The target was General secretion pathway protein G from Desulfobotulus, possibly a single domain of it.

Target sequence: MIDILQRLVLAAAVSGAIALNMDEIQGFYEETMTASQRVTAAGDLRSISIMLDYEFMQSGRYPSERNFERWLQQRFQENELRELNRDQWGNTYRYSTGPDRRSFVLASAGPDGEFDTEDDMIRTGP

Starting nanobody, numbered sequentially along the chain: QVQLVESVGGLVQPGDSLRLSCAASGPLSYFRNLAWFRQVPGKEREFVSHIVLEVFKRYADSVEGRFTISRDSAKRTVYLQMNTLAPEDTAAYYCAATSDRMIYPKNPKSYDSWGQGTLVTVSS

A model of the two together, with the target as the first chain:
């Protein structure tokens, strides 16, 4: 009887401590997931940029803006990579080239999904 | 690694125009990502404009439609044309550059080279 009561009191105290700290635990998970997404997003932009540079080395030009999404899908399939047609937050990339297709800017809108905000990450080429 | 030298700013009246220039010397890789920031004393540096190889131009909401960023590759110079100036545009203006290909354009921490700053004062 007394040992059961002591265990119930301890269980209630432990459950209360977990409940009181749940927001901090969730906040830590969200910070960790966001940091991980940003690291992965930077890696994805680098991977796409490397494929763009390889195309430039082979053909002398970056893909046109109009053909970029199709070109990107083909590179995923040919290299058996995971699909990189959307950023870590599910948004399409913004891709721009110079007039002779010898330079590019590739942009991810980041977590807020809005371009031209502080979350934007870009990679430039060559 | 790169040196950035801004033109002299000035004192102007509301509605006036002013053009800032920033000459870059050093590795050509730093001339790829160029930006303008501004700072009012006691406040953080605020993003104004960014340019990448004349391909991509970006502006802060507060200056869009009034300011234009451009560059001259032969002179290794970036410009900021400021039209319809208002007293709230009064600040020290800084040009900034980085050789990094992966940046957050609106974040001052993305840039590792900065000019000395030039004061623009719009009378009230």
């Amino acid at each position: 009887m007394i040992d059961i009561l002591q265990r119930l009191v301890l269980a209630a105290a432990v459950s209360g401590a977990i409940a009181l700290n749940m927001d901090e635990i969730q906040g830590f998970y969200e910070e960790t997931m966001t940091a991980s997404q940003r690291v992965t997003a930077a890696g994805d932009l680098r991977s796409i940029s490397i494929m763009l540079d390889y195309e430039f080395m082979q053909s002398g030009r970056y893909p046109s803006e109009r053909n970029f999404e199709r070109w990107l899908q083909q590179r995923f399939q040919e290299n058996e990579l995971r699909e990189l047609n959307r950023d870590q937050w599910g948004n399409t990339y913004r891709y721009s080239t110079g007039p002779d297709r010898r330079s590019f800017v590739l942009a991810s809108a980041g977590p807020d999904g809005e371009f031209d905000t502080e979350d934007d990450m870009i990679r430039t080429g060559p | 690694q790169v040196q950035l030298v801004e033109s002299v700013g000035g004192l102007v009246q509301p509605g006036d125009s002013l053009r800032l220039s920033c000459a870059a010397s050093g590795p050509l890789s730093y001339f790829r990502n160029l930006a303008w920031f501004r700072q009012v004393p006691g406040k953080e540096r605020e993003f104004v404009s960014h340019i990448v190889l004349e391909v991509f131009k970006r502006y802060a909401d507060s200056v869009e439609g009034r300011f234009t960023i451009s560059r001259d590759s032969a002179k290794r110079t970036v410009y900021l044309q400021m039209n319809t100036l208002a007293p709230e545009d009064t600040a020290a203006y800084y040009c900034a550059a980085t050789s990094d290909r992966m940046i957050y354009p609106k974040n001052p921490k993305s840039y590792d080279s900065w000019g000395q700053g030039t004061l623009v004062t719009v009378s009230s």

All structures and effects on binding described here were a prediction model's estimates, presumably reasonable but never measured.

The first candidate carried Lys106Ile in the binder's CDR3, an edit predicted to be neutral. Lysine had lain against the target's Asp116, Thr117 and Glu118 and hydrogen-bonded to the Asp116 backbone. Isoleucine lost the bond but kept the packing, while binder Val55 gained contact with target Ser103. The positive charge therefore seemed dispensable, even beside an acidic loop. The starting design remained the baseline.

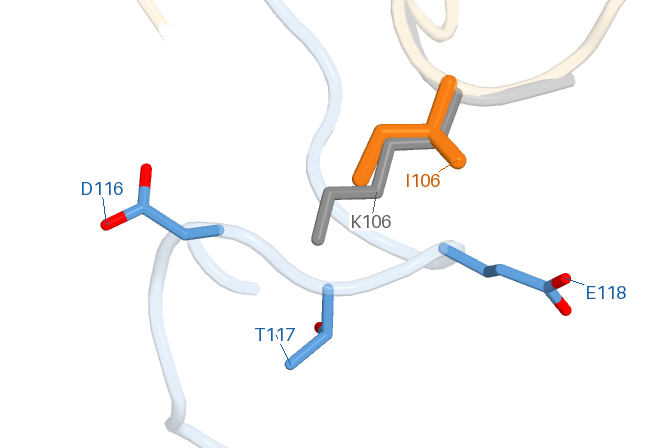
Lys106Ile is shown beside target Asp116, Thr117 and Glu118, with the old side chain gray, the new one orange and target residues blue. Dashes in these pictures mark polar contacts in a single prediction; the text goes by what most predictions agree on, which may be fewer bonds.

The next candidate combined Val52Ile and Val55Leu in CDR2 with Arg101Lys and Tyr104Phe in CDR3, and it was inferior by the score. In the baseline, the two valines rested on the target's strands, Arg101 formed a salt bridge with target Asp53, and Tyr104 lay along target Asp119 to Met121. Although each edit was conservative, together they left no reliable binding pose, so the loss could not be traced to any one. All were discarded.

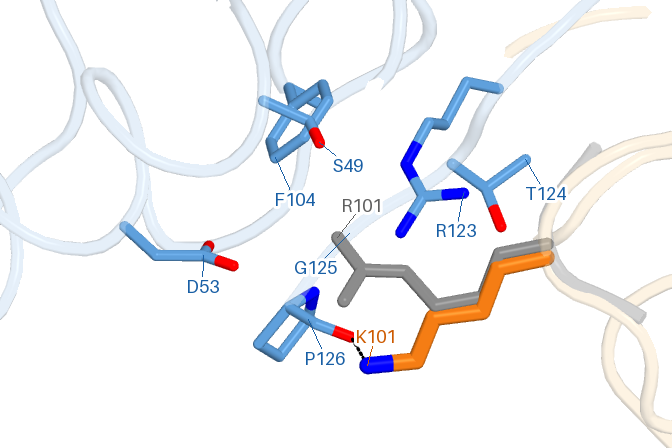
Arg101Lys is shown with target Ser49, Asp53 and Arg123 to Pro126.

With His50Tyr in CDR2 and Arg101Leu in CDR3, the modelled interface neither improved nor deteriorated appreciably. Histidine had only grazed target Ile122, and tyrosine made no lasting contact. Leucine gave up arginine's bond to target Ser49 and its salt bridge to Asp53 but retained the main-chain hydrogen bond with Thr124. It also removed a positive charge from beside target Arg123, which may have offset the lost attractions. The baseline stood.

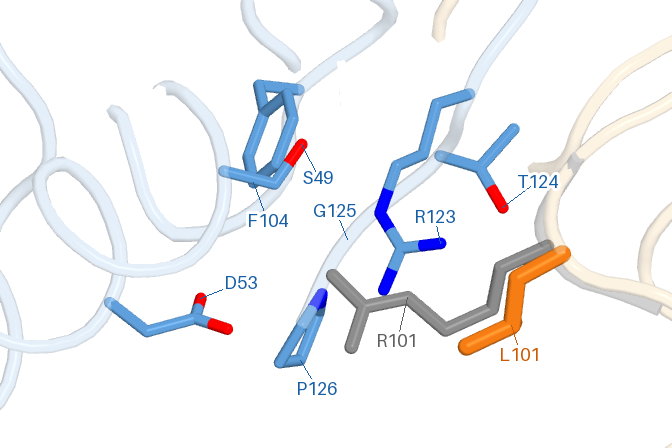
Arg101Leu is shown with target Ser49, Asp53 and Arg123 to Pro126.

Tyr104Asp and Pro105Ile, neighbors in CDR3, gave a predicted loss. The tyrosine had covered target Asp119, Asp120 and Met121, and the proline had rested on Ile122. The candidate could not be placed with confidence and was dropped. A carboxylate beside two target aspartates may have been repelled, or the loop may have needed proline's rigidity.

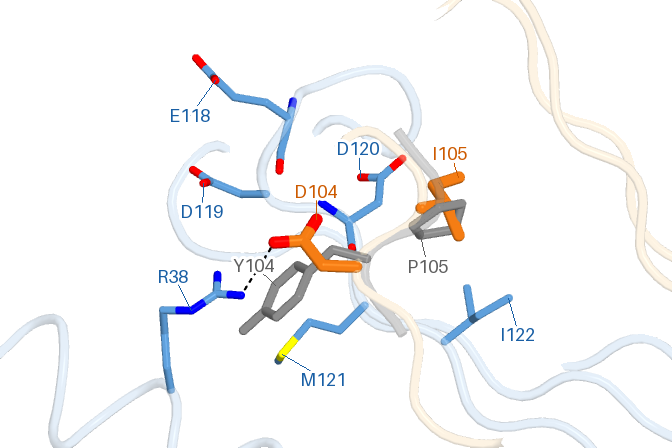
Tyr104Asp and Pro105Ile are shown with target Arg38 and Glu118 to Ile122.

Arg32Thr and Asn33Asp in CDR1, Arg58Tyr in CDR2 and Pro105Gln in CDR3 were together predicted to be deleterious. Arg32 had bonded to the backbone of target Pro126, Arg58 had paired with Asp116, and Pro105 and, faintly, Asn33 had touched Ile122. No dependable pose emerged. Removing two positive charges and adding a negative one plausibly suited this acidic site poorly, though the proline was lost too. None of the edits was kept.

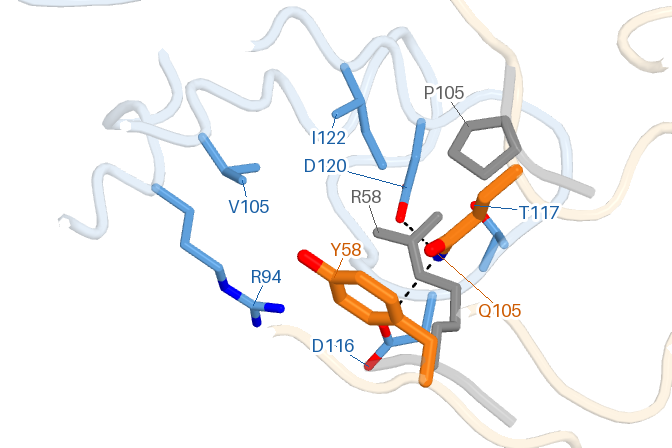
Arg58Tyr and Pro105Gln are shown with target Arg94, Val105, Asp116, Asp120 and Ile122.

Asn33His in CDR1 and Asn107Arg in CDR3 produced a predicted gain. Histidine settled against target Ile122, which asparagine had only brushed. At 107, previously without a stable contact, arginine lay along target Glu118, bonded to its backbone and formed a salt bridge with Asp119, despite the like charge of target Arg38 nearby. Binder Arg32 also gained a hydrogen bond to target Thr124, while binder Val52 left target Val105. Either the added packing or the charge pairing could have been responsible, and both edits entered the baseline.

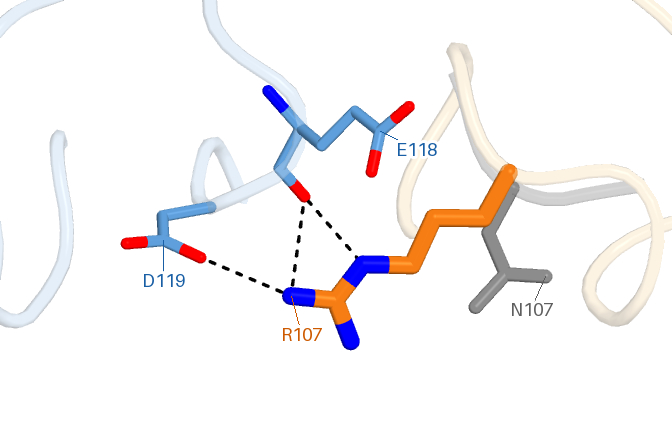
Asn107Arg is shown with target Glu118 and Asp119.

Phe56Leu and Arg58Lys in CDR2, with Arg101Tyr and Tyr104Ile in CDR3, made a candidate that was far inferior by the score. In the baseline, Phe56 spread over the target's strands around Ser96 and Val105, and Arg58 bridged to both Asp116 and Asp120. Arg101 bonded to target Ser49, Asp53 and Thr124, while Tyr104 lay along Asp119 to Met121. With so much altered and no trustworthy pose to inspect, the cause stayed unresolved. The set was rejected.

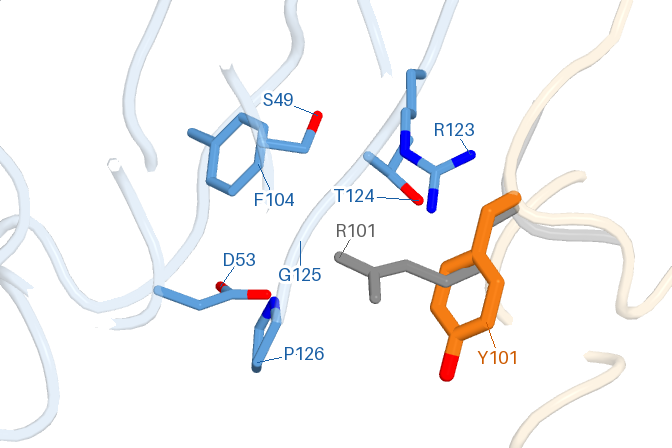
Arg101Tyr is shown with target Ser49, Asp53 and Arg123 to Pro126.

After the CDR3 edits Met102Tyr and Ile103Val, the modelled interface deteriorated sharply. Methionine had fitted between the target's helical Ala42 and Leu45 and its strand residues Met121 and Arg123. Isoleucine had packed on target Ile122 and shared a main-chain hydrogen bond with it. A rigid ring may have fitted poorly in place of the flexible methionine, and valine offered less packing surface, but the uncertain pose confirmed neither idea. The baseline was retained.

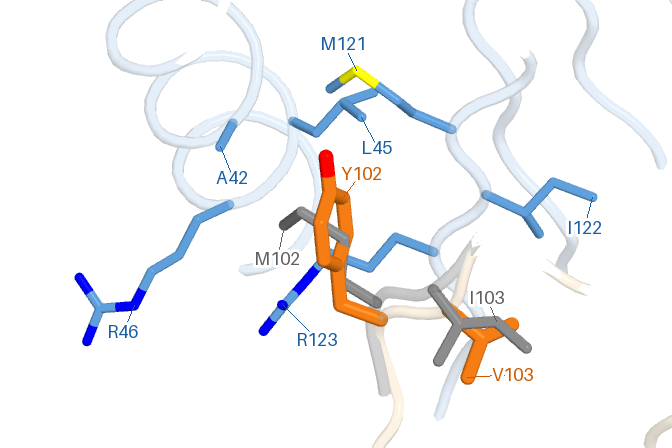
Met102Tyr and Ile103Val are shown with target Ala42, Leu45, Arg46 and Met121 to Arg123.

Arg58Asn in CDR2, joined by Ile103Tyr, Pro105Met and Arg107Lys in CDR3, brought a large predicted loss. These edits replaced two residues that packed on target Ile122 and two arginines that paired with the target's acidic loop. Disturbing both features at once may have been too much, although no credible pose was available to test this. The candidate was set aside.

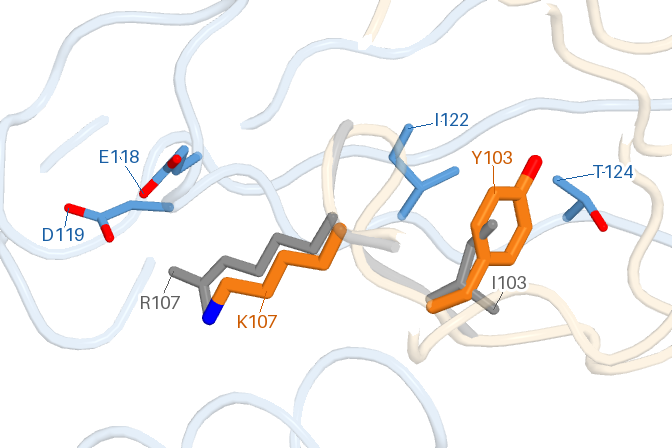
Ile103Tyr and Arg107Lys are shown with target Glu118, Asp119, Ile122 and Thr124.

The pair Arg58Lys and Arg101Ser was predicted to be strongly deleterious. Lysine kept the charge at 58 but lacked the broad guanidinium group that had engaged target Asp116 and Asp120. Serine was probably too short to reach target Asp53 or pack along Arg123. The earlier tolerance of leucine at 101 argued against the lost Asp53 salt bridge as the sole cause. The binding mode was left undefined, and neither edit was adopted.

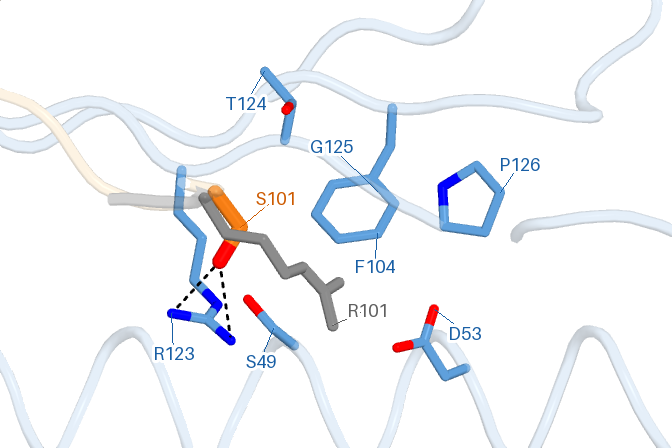
Arg101Ser is shown with target Ser49, Asp53 and Arg123 to Pro126.

Arg32Asn in CDR1 and Arg107Asn in CDR3 yielded a candidate markedly inferior by the score. Arg32 had bonded to target Thr124 and the Pro126 backbone, and Arg107 to Glu118 and Asp119. No convincing pose was found, perhaps because the shorter, neutral asparagines could not secure these two ends of the site. Both arginines stayed in the baseline.

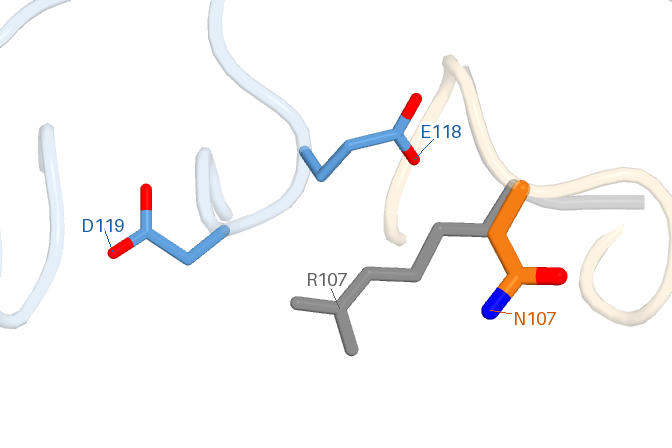
Arg107Asn is shown with target Glu118 and Asp119.

Met102Tyr and Lys106Asn, both in CDR3, resulted in a heavy predicted loss. They removed the methionine beside target Ala42 and Leu45 and the lysine along Asp116 to Glu118, and the model could no longer position the binder reliably. Since position 106 had tolerated isoleucine, and Tyr102 had now appeared in two poor candidates, the tyrosine was the likelier cause, though it was not isolated. The baseline was unchanged.

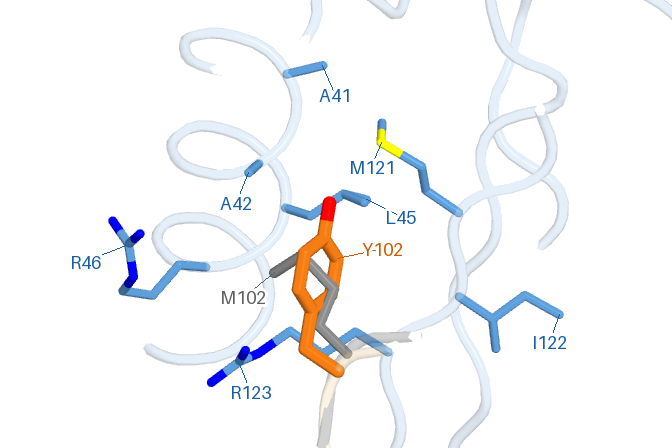
Met102Tyr is shown with target Ala41, Ala42, Leu45, Arg46 and Met121 to Arg123.

Leu53Phe, alone in CDR2, was predicted to be beneficial. Leucine had made only glancing contact with target Ser103, Phe104, Thr124 and Gly125, whereas phenylalanine packed against Ser103, Thr124 and Gly125. The larger, flat side chain apparently filled space over these small residues that leucine had left open. This candidate became the baseline.

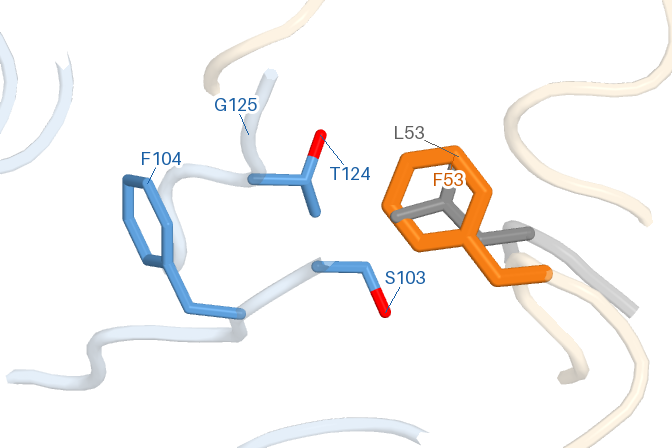
Leu53Phe is shown with target Ser103, Phe104, Thr124 and Gly125.

With Phe56Asn in CDR2 and Lys106Tyr in CDR3, the modelled interface improved. Asparagine traded much of phenylalanine's broad packing for a hydrogen bond to target Ser96, while keeping contact with Val105. Tyrosine preserved the packing along target Asp116 to Glu118, extended it to Asp120 and hydrogen-bonded to Asp116, as suited a ring with a polar tip. Binder Phe53 shifted from target Gly125 to Val105, and binder Val55 lost contact with target Pro99. The edits were carried forward together, their separate contributions unknown.

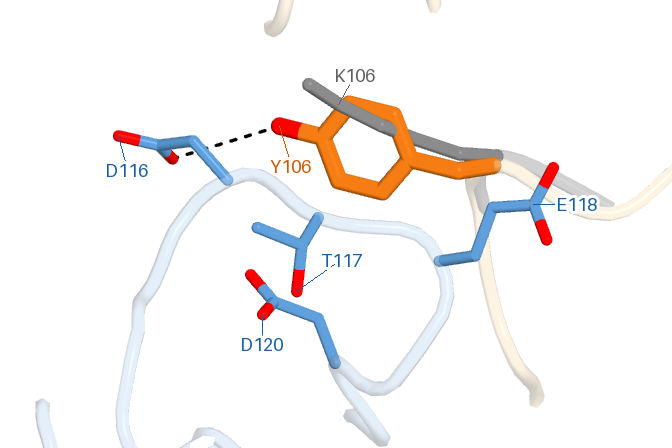
Lys106Tyr is shown with target Asp116, Thr117, Glu118 and Asp120.

The single CDR3 edit Met102Trp caused a large predicted loss. Methionine had touched target Ala42, Leu45, Met121 and Arg123, but tryptophan reached only Ala42 and Met121. The bulky indole presumably could not enter as far between helix and strand, which also fitted the two poor results with tyrosine here. Methionine was retained.

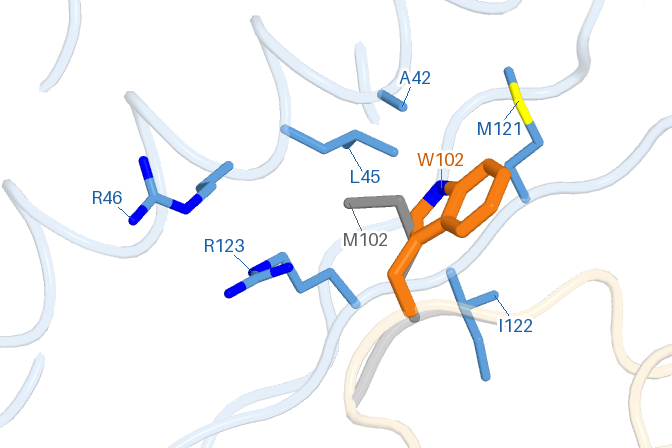
Met102Trp is shown with target Ala42, Leu45, Arg46 and Met121 to Arg123.

His33Tyr, alone in CDR1, was far inferior by the score. Tyrosine kept histidine's contact with target Ile122 and added Thr124, and binder Val52 regained target Val105. However, binder Arg58 lost its packing on Ile122 and came near the like charge of target Arg94. The larger ring may have displaced its neighbors, but the contacts did not fully explain so large a loss. Histidine stayed.

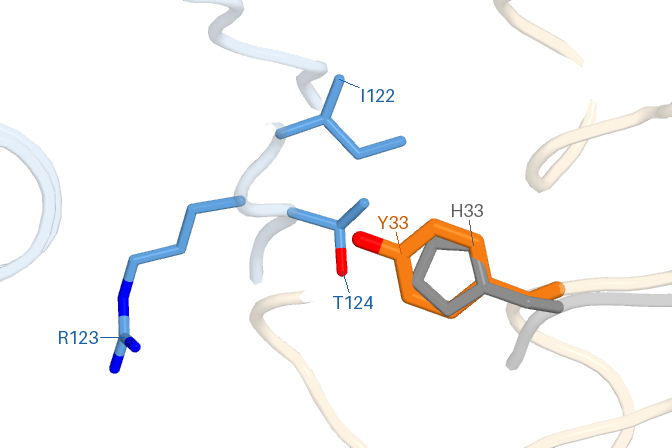
His33Tyr is shown with target Ile122, Arg123 and Thr124.

Glu54Asp, Val55Glu and Lys57Thr in CDR2, together with Thr98Asn in CDR3, gave a predicted gain. None of these positions had a persistent target contact in the baseline. Afterwards only Glu55 approached the target, lightly brushing Thr97 to Pro99 and Ser103, while binder Tyr104 lost contact with target Asp120. The contacts did not account for the improvement. All four edits passed into the baseline.

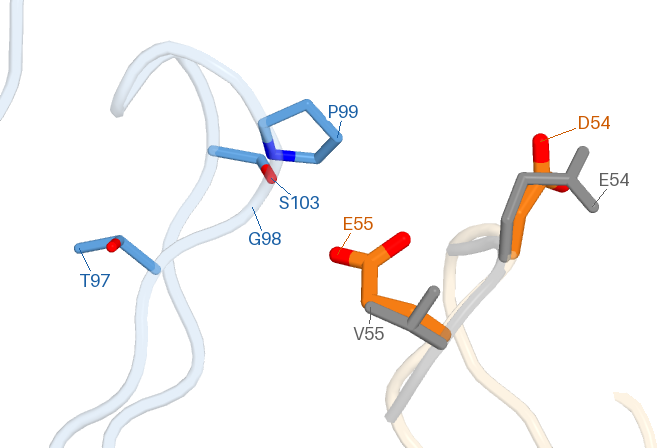
Val55Glu and Glu54Asp are shown with target Thr97, Gly98, Pro99 and Ser103.

Arg101Gln in CDR3 was predicted to be neutral. Glutamine lost the salt bridge to target Asp53 but replaced the like-charge encounter with Arg123 by a hydrogen bond. It kept the packing on Arg123 and the bonds to Thr124, and added one to the Pro126 backbone. As with leucine, the main-chain pairing survived, and the side-chain gains and losses seemed to cancel. The baseline kept its arginine.

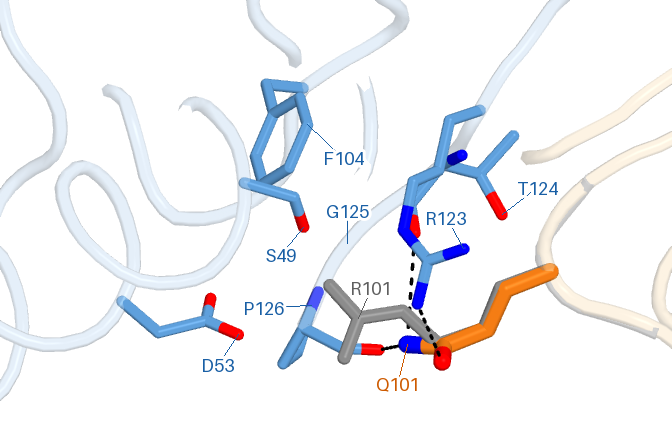
Arg101Gln is shown with target Ser49, Asp53 and Arg123 to Pro126.

That baseline was the best design overall, far superior to the start by the score and with a confidently modelled interface. It carried Asn33His, Leu53Phe, Glu54Asp, Val55Glu, Phe56Asn, Lys57Thr, Thr98Asn, Lys106Tyr and Asn107Arg.

Final sequence: QVQLVESVGGLVQPGDSLRLSCAASGPLSYFRHLAWFRQVPGKEREFVSHIVFDENTRYADSVEGRFTISRDSAKRTVYLQMNTLAPEDTAAYYCAANSDRMIYPYRPKSYDSWGQGTLVTVSS

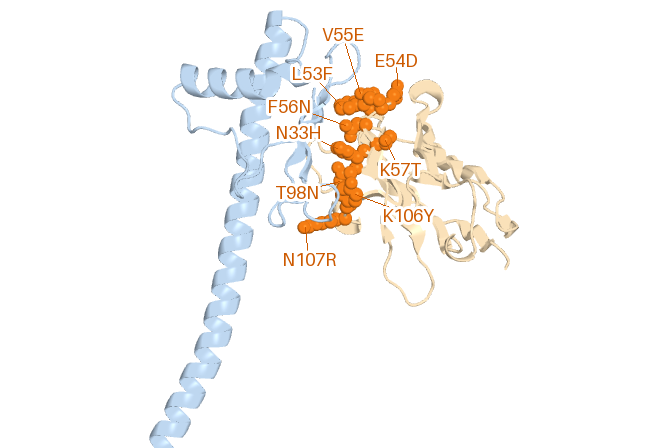
The whole final complex is shown with the target pale blue, the binder pale orange and the side chains that differ from the start as orange spheres.

The predictions favored a binder whose CDR3 ran along the target's Met121 to Thr124 strand, with main-chain hydrogen bonds from binder positions 101 and 103. Position 102 was best served by slender, flexible methionine beside target Ala42 and Leu45. Position 101 accepted arginine, glutamine or, in a paired edit, leucine, so its charge appeared optional. Binder His33, Arg58, Ile103 and Pro105 surrounded target Ile122, Tyr104 covered Met121, and Arg32 bonded to Thr124 and Pro126.

Around this core, the predictions favored phenylalanine at binder position 53 over the target's strands. They also favored, in combined edits, asparagine at 56 to bond with target Ser96, and tyrosine at 106 and arginine at 107 to engage the acidic Asp116 to Asp120 loop. They argued against large aromatics at 102 and tyrosine at 33. Replacing Arg32, Arg58, Ile103, Tyr104 or Pro105 always accompanied a predicted loss, but only in candidates with several edits, so those positions called for caution without being shown to be individually essential.